Researcher: An exposed leucine sits at the heart of this helical site, with acidic residues to one side. The target is a retrotransposon Copia-like N-terminal domain-containing protein from Marchantia polymorpha, and the binder is a nanobody, both numbered sequentially.

Target: MGLAKMEIERFNGKGDFALWRQRMKAILVQMKISKTIDPEAKHAESITAEDKAEMNELAYSTIGLYLGDKVLREVANEKTAIGVWAKL

Starting nanobody: EVQLQASGGGLVQPGGSLRLSCAASGIVSSIRFMSWYRQAPGKQREVVATIARSGFTFYQDSVEGRFTISRDMAKNTVYLQMNSLKPEDTAVYFCNAKLGSGIGDHYWGQGTQVTVSS

In silico complex, binder last:
């Protein structure tokens, strides 16, 4: 009942991937973890390795929230946010 | 399996405060993140704040400085202290738990309504 009204659209491998990618990127920017999907990103020197790992895990889990089951199975072997992002 | 019970919503005047609670039960030892999301009428659900098992916290820009996410490990409960509330904070607030290290395994609680109106 409550979950049916969450209005989270999940990418299932069909439809407008470019729009989905833009929306997903915007969410990661809003959470201040978009660097986790940018291979050219540089983190501030004050960010510890542990903090980077937490940011990656959060980005990884958040991306998964917006993927349909079929796509989740296809990326299940990817271990990092950037790995999932690149494979899509 | 995890169950999440959110509470603490209500009607408040601008400038007021509310504290939301999200109690987790079931197999809670696997929870890696607890988050609050909110959804205003006609808008997409958006993240408000997140706390990691390590204590690391993230806040949306529009609430930083006004909202504080915290936890009571003994009660397996996460709180969202909302101060200096504004009409744009009006939304249904949802608690989310991410279990395990895999890409899936999110669990949601029922929503609790927060209304900020004069």
């Amino acid at each position: 009942m409550g979950l049916a009204k969450m209005e989270i659209e999940r990418f299932n491998g069909k439809g407008d991937f470019a729009l989905w990618r833009q929306r997903m990127k915007a969410i990661l920017v809003q959470m201040k973890i978009s660097k986790t999907i940018d291979p050219e990103a540089k983190h501030a020197e004050s960010i510890t390795a542990e903090d980077k790992a937490e940011m990656n895990e959060l980005a990884y889990s958040t991306i998964g929230l917006y993927l349909g089951d079929k796509v989740l199975r296809e990326v299940a072997n990817e271990k990092t946010a950037i790995g999932v992002w690149a494979k899509l | 399996e995890v169950q999440l019970q959110a509470s603490g919503g209500g009607l408040v005047q601008p400038g007021g405060s509310l504290r939301l609670s999200c109690a987790a039960s079931g197999i809670v030892s696997s929870i890696r993140f607890m988050s609050w999301y909110r959804q205003a009428p006609g808008k997409q659900r958006e993240v408000v704040a997140t706390i990691a098992r390590s204590g690391f916290t993230f806040y949306q820009d529009s609430v930083e400085g006004r909202f504080t996410i915290s936890r009571d490990m003994a009660k397996n409960t996460v709180y969202l202290q909302m101060n200096s509330l504004k009409p744009e904070d009006t939304a249904v607030y949802f608690c989310n738990a991410k279990l395990g290290s895999g890409i899936g395994d999110h669990y949601w609680g029922q929503g609790t309504q927060v209304t900020v109106s004069s």

How do they meet?

Modeller: Every structure and change in binding here is computed, not measured. The nanobody's Phe33, Thr50 and Phe58 surround that leucine, the target's Leu58. CDR2 faces the target's Glu50, Asp51 and Glu54, while CDR3 and the framework cover hydrophobic patches. Each step is compared with the parent, the best design so far.

Researcher: If we make S54R/F56R in CDR2, do we lose affinity?

Modeller: No, we are predicted to gain it, and this becomes the parent. Phe56 only packed against the target's Asp51; Arg56 adds a salt bridge to it and reaches Met55. Arg54, like the serine, only grazes the target's Glu50 and Glu54. Positive charge plausibly suits this acidic patch.

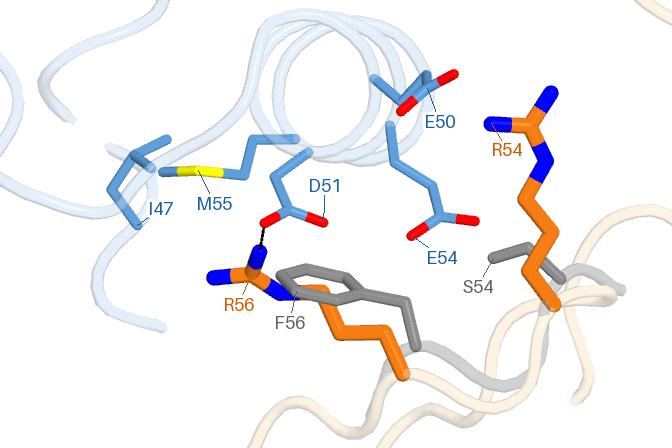
S54R/F56R near Glu50, Asp51, Glu54 and Met55, with old side chains gray, new ones orange and target residues blue. These views use one predicted model apiece and draw its polar contacts as dashes; the description keeps to bonds found in a majority of the models.

Researcher: Is the T50R/R56K/S101A variant a weaker or stronger partner?

Modeller: Much weaker, it appears, with no reliable pose predicted. Thr50 lay against the target's Leu58, where a long, charged arginine may fit badly, but the changes at Arg56 and CDR3's Ser101 could also contribute.

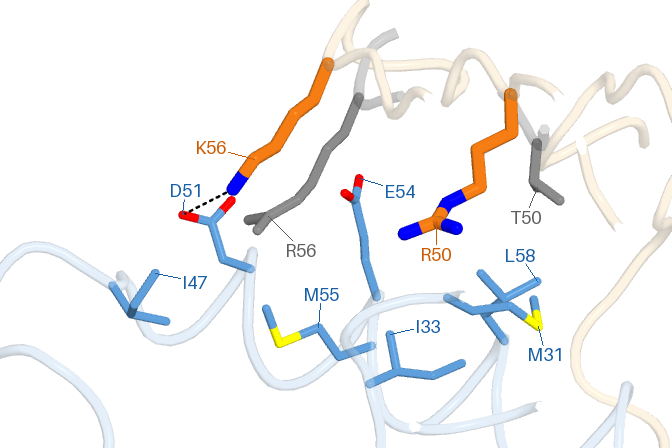
T50R/R56K near the target's Asp51, Met55 and Leu58.

Researcher: Following F33Q/I103V, how does the binder compare with the parent?

Modeller: It is predicted to bind far worse, and its position is uncertain. CDR1's Phe33 covered the target's Glu54, Glu57 and Leu58; CDR3's Ile103 nestled among Tyr60, Gly64, Leu72 and Val84. A polar glutamine and a shorter valine could each sacrifice hydrophobic packing.

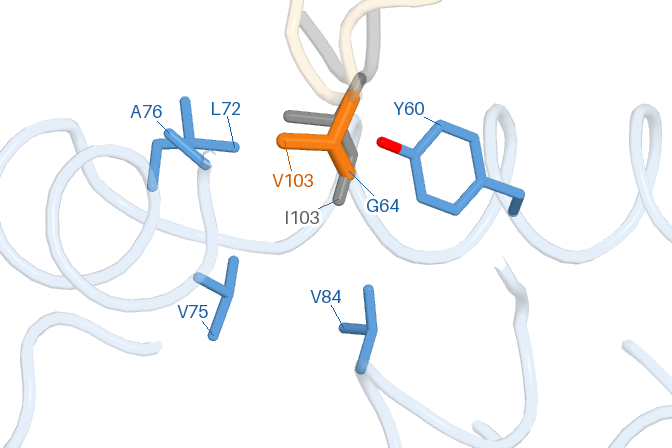
I103V among the target's Tyr60, Gly64, Leu72 and Val84.

Researcher: Rank F33I/Y59H against the parent: which binds more strongly?

Modeller: The parent, by prediction. Ile33 keeps the target's Glu57 and Leu58 but misses Glu54, and CDR2's His59 loses tyrosine's faint contacts. The binder's Phe58 shifts from the target's Ile33 and Leu58 toward Gln30 and Met31, and binder Glu64 loses its salt bridge to target Lys32. That rearrangement may be the cost.

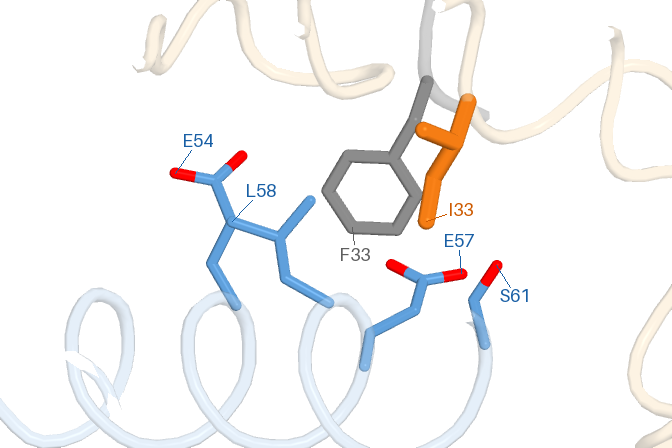
F33I beside the target's Glu54, Glu57 and Leu58.

Researcher: If we make F33Y/G100Q, do we lose affinity?

Modeller: Yes, predicted affinity falls sharply, and no convincing complex emerges. Tyrosine adds a hydroxyl to a packed ring, while glutamine restricts the CDR3 backbone where glycine brushed the target's Glu57. Either might disturb the fit.

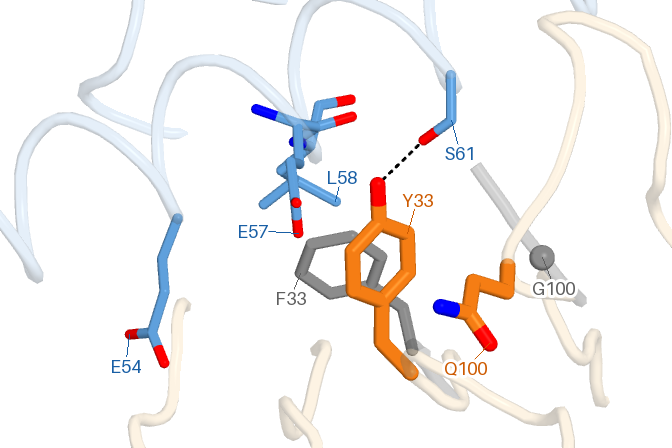
F33Y/G100Q near the target's Glu54, Glu57 and Leu58.

Researcher: Is S101P/I103L a weaker or stronger partner?

Modeller: Apparently neither in the predictions, so the parent stays. Pro101 skims the target's Glu57 and Tyr60 as serine did. Leu103 keeps isoleucine's contacts and adds the target's Val75, suggesting that this pocket accepts either aliphatic shape.

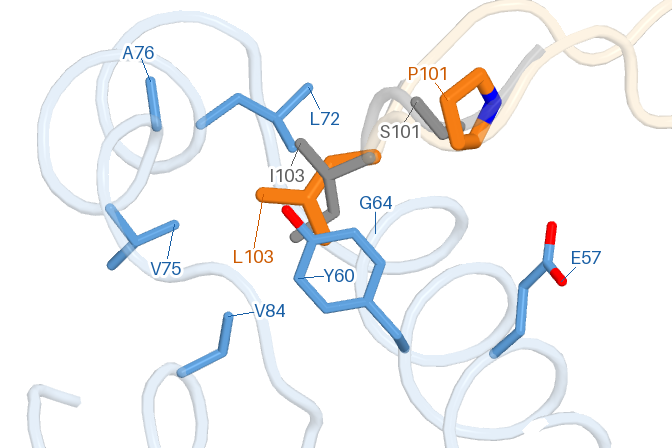
S101P/I103L near the target's Glu57, Tyr60, Leu72 and Val75.

Researcher: Following R56F/G100S, how does the binder compare?

Modeller: Its computed binding is far worse. Phe56 rests on the target's Asp51 and Glu54, without the salt bridge or Met55 contact, and binder Ala52 leaves Glu54. Ser100 makes no lasting contact. Losing charge and losing glycine's flexibility may both matter.

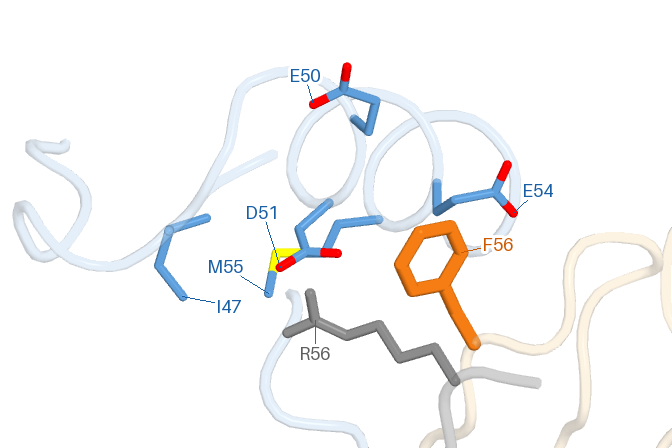
R56F beside the target's Asp51, Glu54 and Met55.

Researcher: Rank R56N/F58M/I103L against the parent.

Modeller: The parent is predicted to bind more strongly. Asn56 replaces the salt bridge with hydrogen bonds to the target's Asp51 and Glu54. Met58 reaches the target's Ile33, Met55 and Leu58 as phenylalanine did, though perhaps less snugly. Leu103 was tolerated earlier, so suspicion falls on the CDR2 pair.

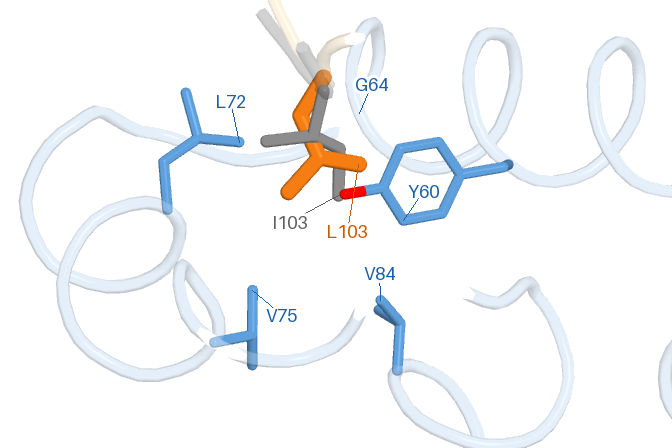
I103L among the target's Tyr60, Leu72, Val75 and Val84.

Researcher: If we make T50V/R54P, do we lose affinity?

Modeller: Yes, modelled affinity falls. Val50 still meets the target's Leu58, but Pro54 loses touch and may reshape CDR2. The binder's Arg53 and Arg56 gain salt bridges to the target's Glu54, while Arg56 stops packing on Asp51 and binder Ala52 leaves Glu54. Extra salt bridges do not guarantee improvement.

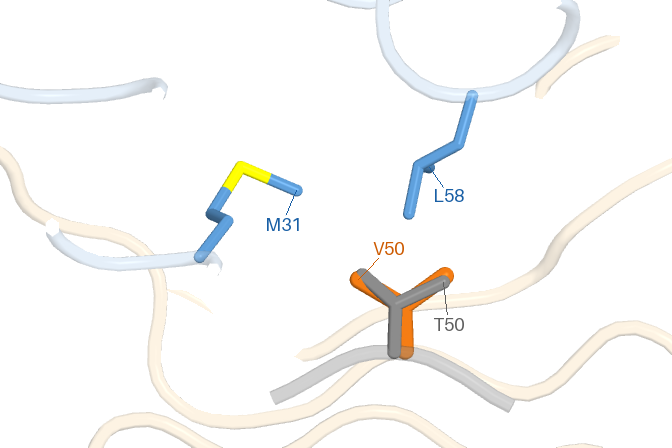
T50V beside the target's Met31 and Leu58.

Researcher: Is R56V/Y59V/S101F a weaker or stronger partner?

Modeller: Predicted binding is about equal, and we keep the parent. Val56 hardly reaches the target's Asp51 and Glu54, Val59 stays peripheral, and Phe101 now packs against the target's Glu57. That packing might offset the missing salt bridge; either way, Arg56 is not indispensable.

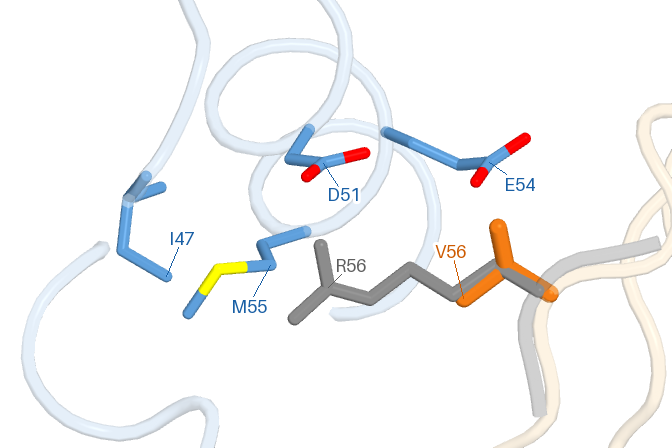
R56V near the target's Asp51, Glu54 and Met55.

Researcher: Following F33L/A52N/D105N, how does the binder compare?

Modeller: It is predicted to bind better and becomes the parent. Leu33 keeps the target's Glu57 and Leu58 while releasing Glu54. That glutamate now hydrogen-bonds with CDR2's Asn52, where alanine merely packed, and gains a salt bridge from Arg56, which gives up packing on Asp51. Binder Ile103 adds a backbone hydrogen bond to target Tyr60. CDR3's Asn105 has no steady contact, though removing negative charge could help. No substitution earns the credit alone.

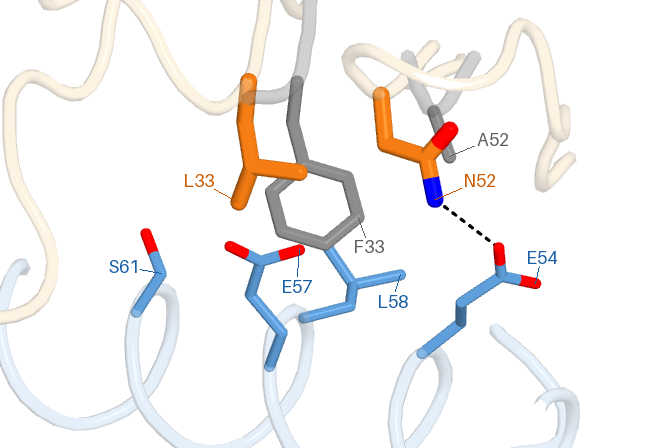
F33L/A52N near the target's Glu54, Glu57 and Leu58.

Researcher: Rank L33R/R56K/Y59D against this parent.

Modeller: The parent is far stronger in the predictions. Arg33 gains a salt bridge to the target's Glu57 and a hydrogen bond to Ser61, but Lys56 holds only Asp51, losing Glu54. Asp59 drops the backbone hydrogen bond that Tyr59 makes to target Lys32 in this parent, and binder Glu64 loses Lys32 too. The losses apparently outweigh the gains.

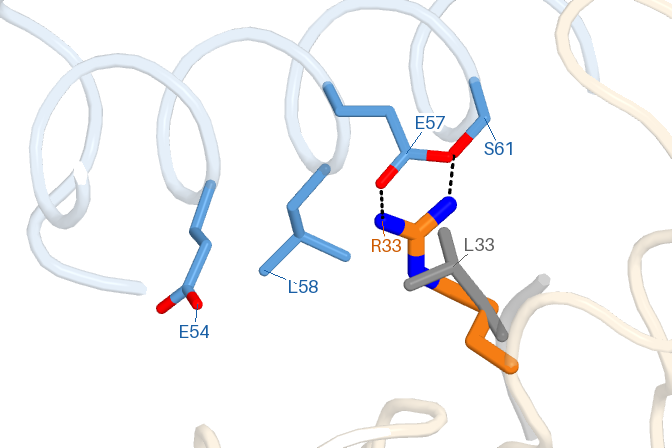
L33R beside the target's Glu57, Leu58 and Ser61.

Researcher: If we make L33R/R56Y/G102S, do we lose affinity?

Modeller: Yes, a large loss is predicted, without a dependable pose. Arginine again brings charge beside the target's Leu58, and Tyr56 cannot form salt bridges. CDR3's Gly102 only brushed the target's Tyr60, so the serine's part is unclear.

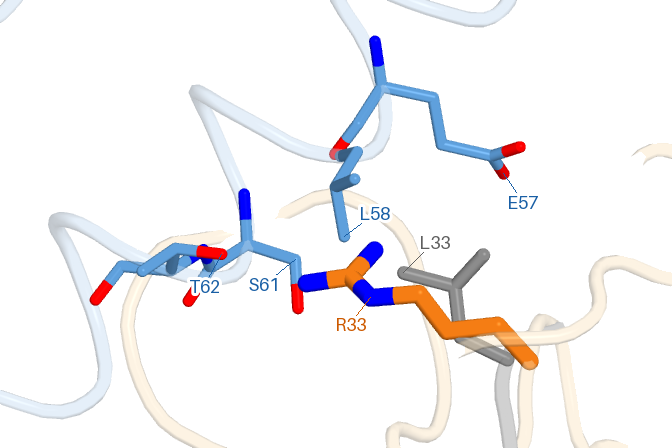
L33R laid onto the parent's pose, near the target's Glu57, Leu58 and Ser61.

Researcher: Is L33M/R54A a weaker or stronger partner?

Modeller: Much weaker, the predictions suggest. Met33 keeps leucine's contacts, but Ala54 forfeits the salt bridges that Arg54 makes in this parent to the target's Glu50 and Glu54. The binder's Phe58 also slips off the target's Ile33 and Met55. Losing arginine is the likelier cause, though it is not isolated.

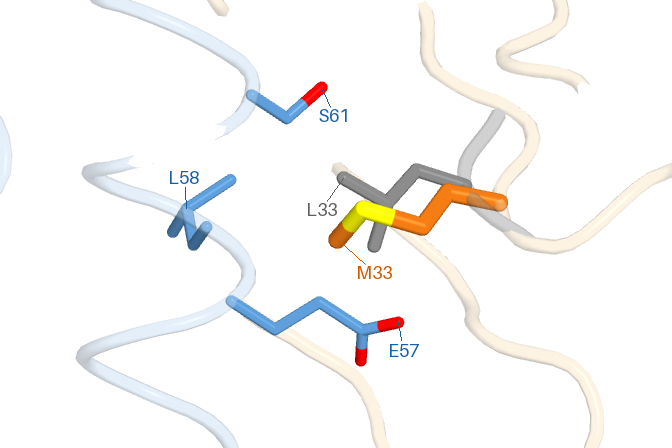
L33M beside the target's Glu57, Leu58 and Ser61.

Researcher: Following L33E/F58W, how does the binder compare?

Modeller: It is expected to bind far worse, and cannot be placed with confidence. Glu33 would put negative charge beside the target's Glu57, and tryptophan may overfill the space Phe58 occupies among the target's Ile33, Met55 and Leu58.

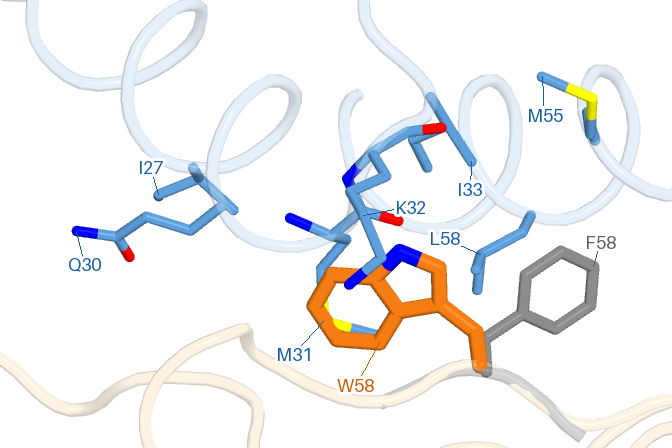
F58W laid onto the parent's pose, among the target's Ile33, Met55 and Leu58.

Researcher: Rank Y59R/G102S against the parent.

Modeller: The variant is predicted to be stronger and becomes the parent. Arg59 keeps the backbone hydrogen bond to the target's Lys32, and Ser102 only grazes Tyr60, so direct contacts explain little. Elsewhere, binder Arg56 packs on target Asp51 again and hydrogen-bonds to its backbone, although Ile103 loses its hydrogen bond and the framework loses some packing on target Met6.

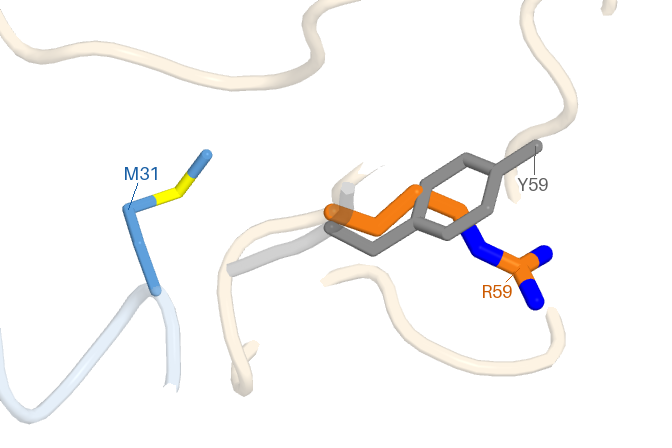
Y59R near the target's Met31.

Researcher: If we make R32S/R54K/R59N, do we lose affinity?

Modeller: Yes, computed affinity falls. CDR1's Ser32 loses the salt bridge to the target's Glu57, and Lys54 holds Glu50 but not Glu54. Asn59 preserves the backbone bond, while Arg56 loosens on the target's Asp51. A poorer match to the acidic patch is a reasonable explanation.

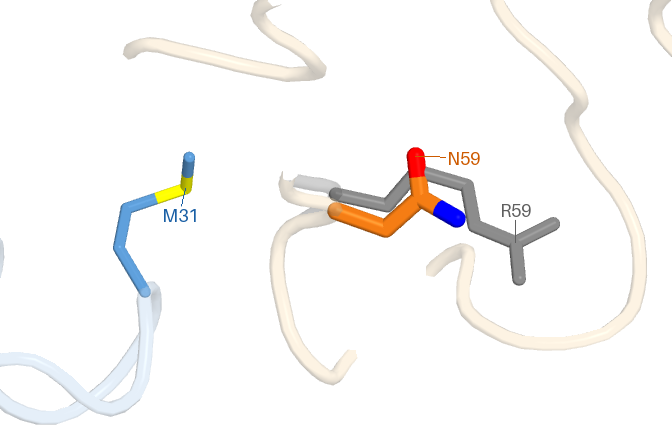
R59N near the target's Met31.

Researcher: Is R56F/R59Y a weaker or stronger partner?

Modeller: Far weaker, by prediction. Phe56 merely lies against the target's Glu54, with no salt bridges or hydrogen bond to the acidic patch. Tyr59 loses the backbone bond to the target's Lys32, and binder Asp61 lets go of target Gln30. Both reversions may contribute.

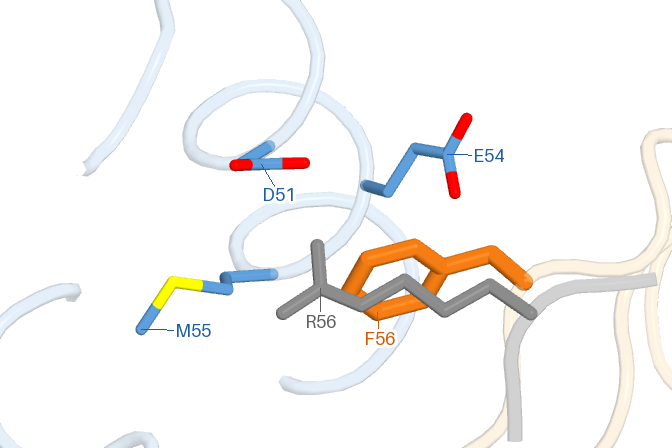
R56F beside the target's Asp51, Glu54 and Met55.

Researcher: Which design is best overall?

Modeller: The one carrying F33L/A52N/S54R/F56R/Y59R/G102S/D105N. It is predicted to bind far better than the start, with moderate confidence in its interface.

Final nanobody: EVQLQASGGGLVQPGGSLRLSCAASGIVSSIRLMSWYRQAPGKQREVVATINRRGRTFRQDSVEGRFTISRDMAKNTVYLQMNSLKPEDTAVYFCNAKLGSSIGNHYWGQGTQVTVSS

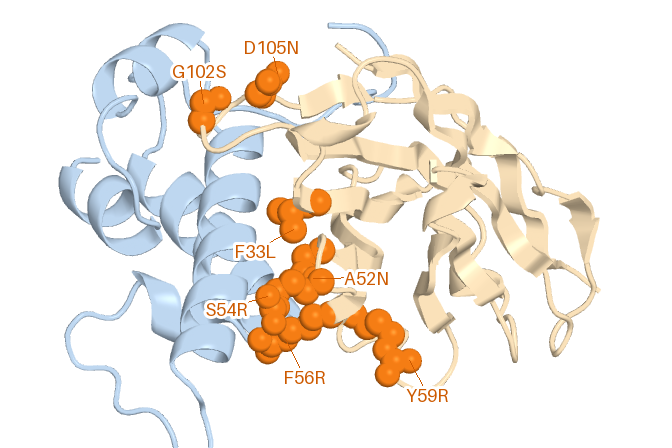
The final complex, with the target pale blue, the binder pale orange and side chains that differ from the start as orange spheres.

Researcher: What does this target want from a binder?

Modeller: The predictions favor hydrophobic packing bordered by positive charge. Binder arginines at 32, 54 and 56, with Asn52 as a hydrogen-bond donor, suit the target's Glu50, Asp51, Glu54 and Glu57. Binder Leu33, Thr50 and Phe58 enclose target Leu58, and isoleucine or leucine at 103 fills the pocket by target Leu72 and Val84. Arginine is favored at 59, although it bonds through its backbone. Unchanged binder residues complete the interface: Tyr37, His106 and Trp108 cover target Leu65, while Asp61 and Glu64 pair with target Lys32.

The predictions disfavor polar or charged side chains at binder position 33, bulky replacements at 50 and 58, aromatics at 56, and giving up Arg54 or Gly100. Those warnings all come from combined substitutions, so each remains an inference.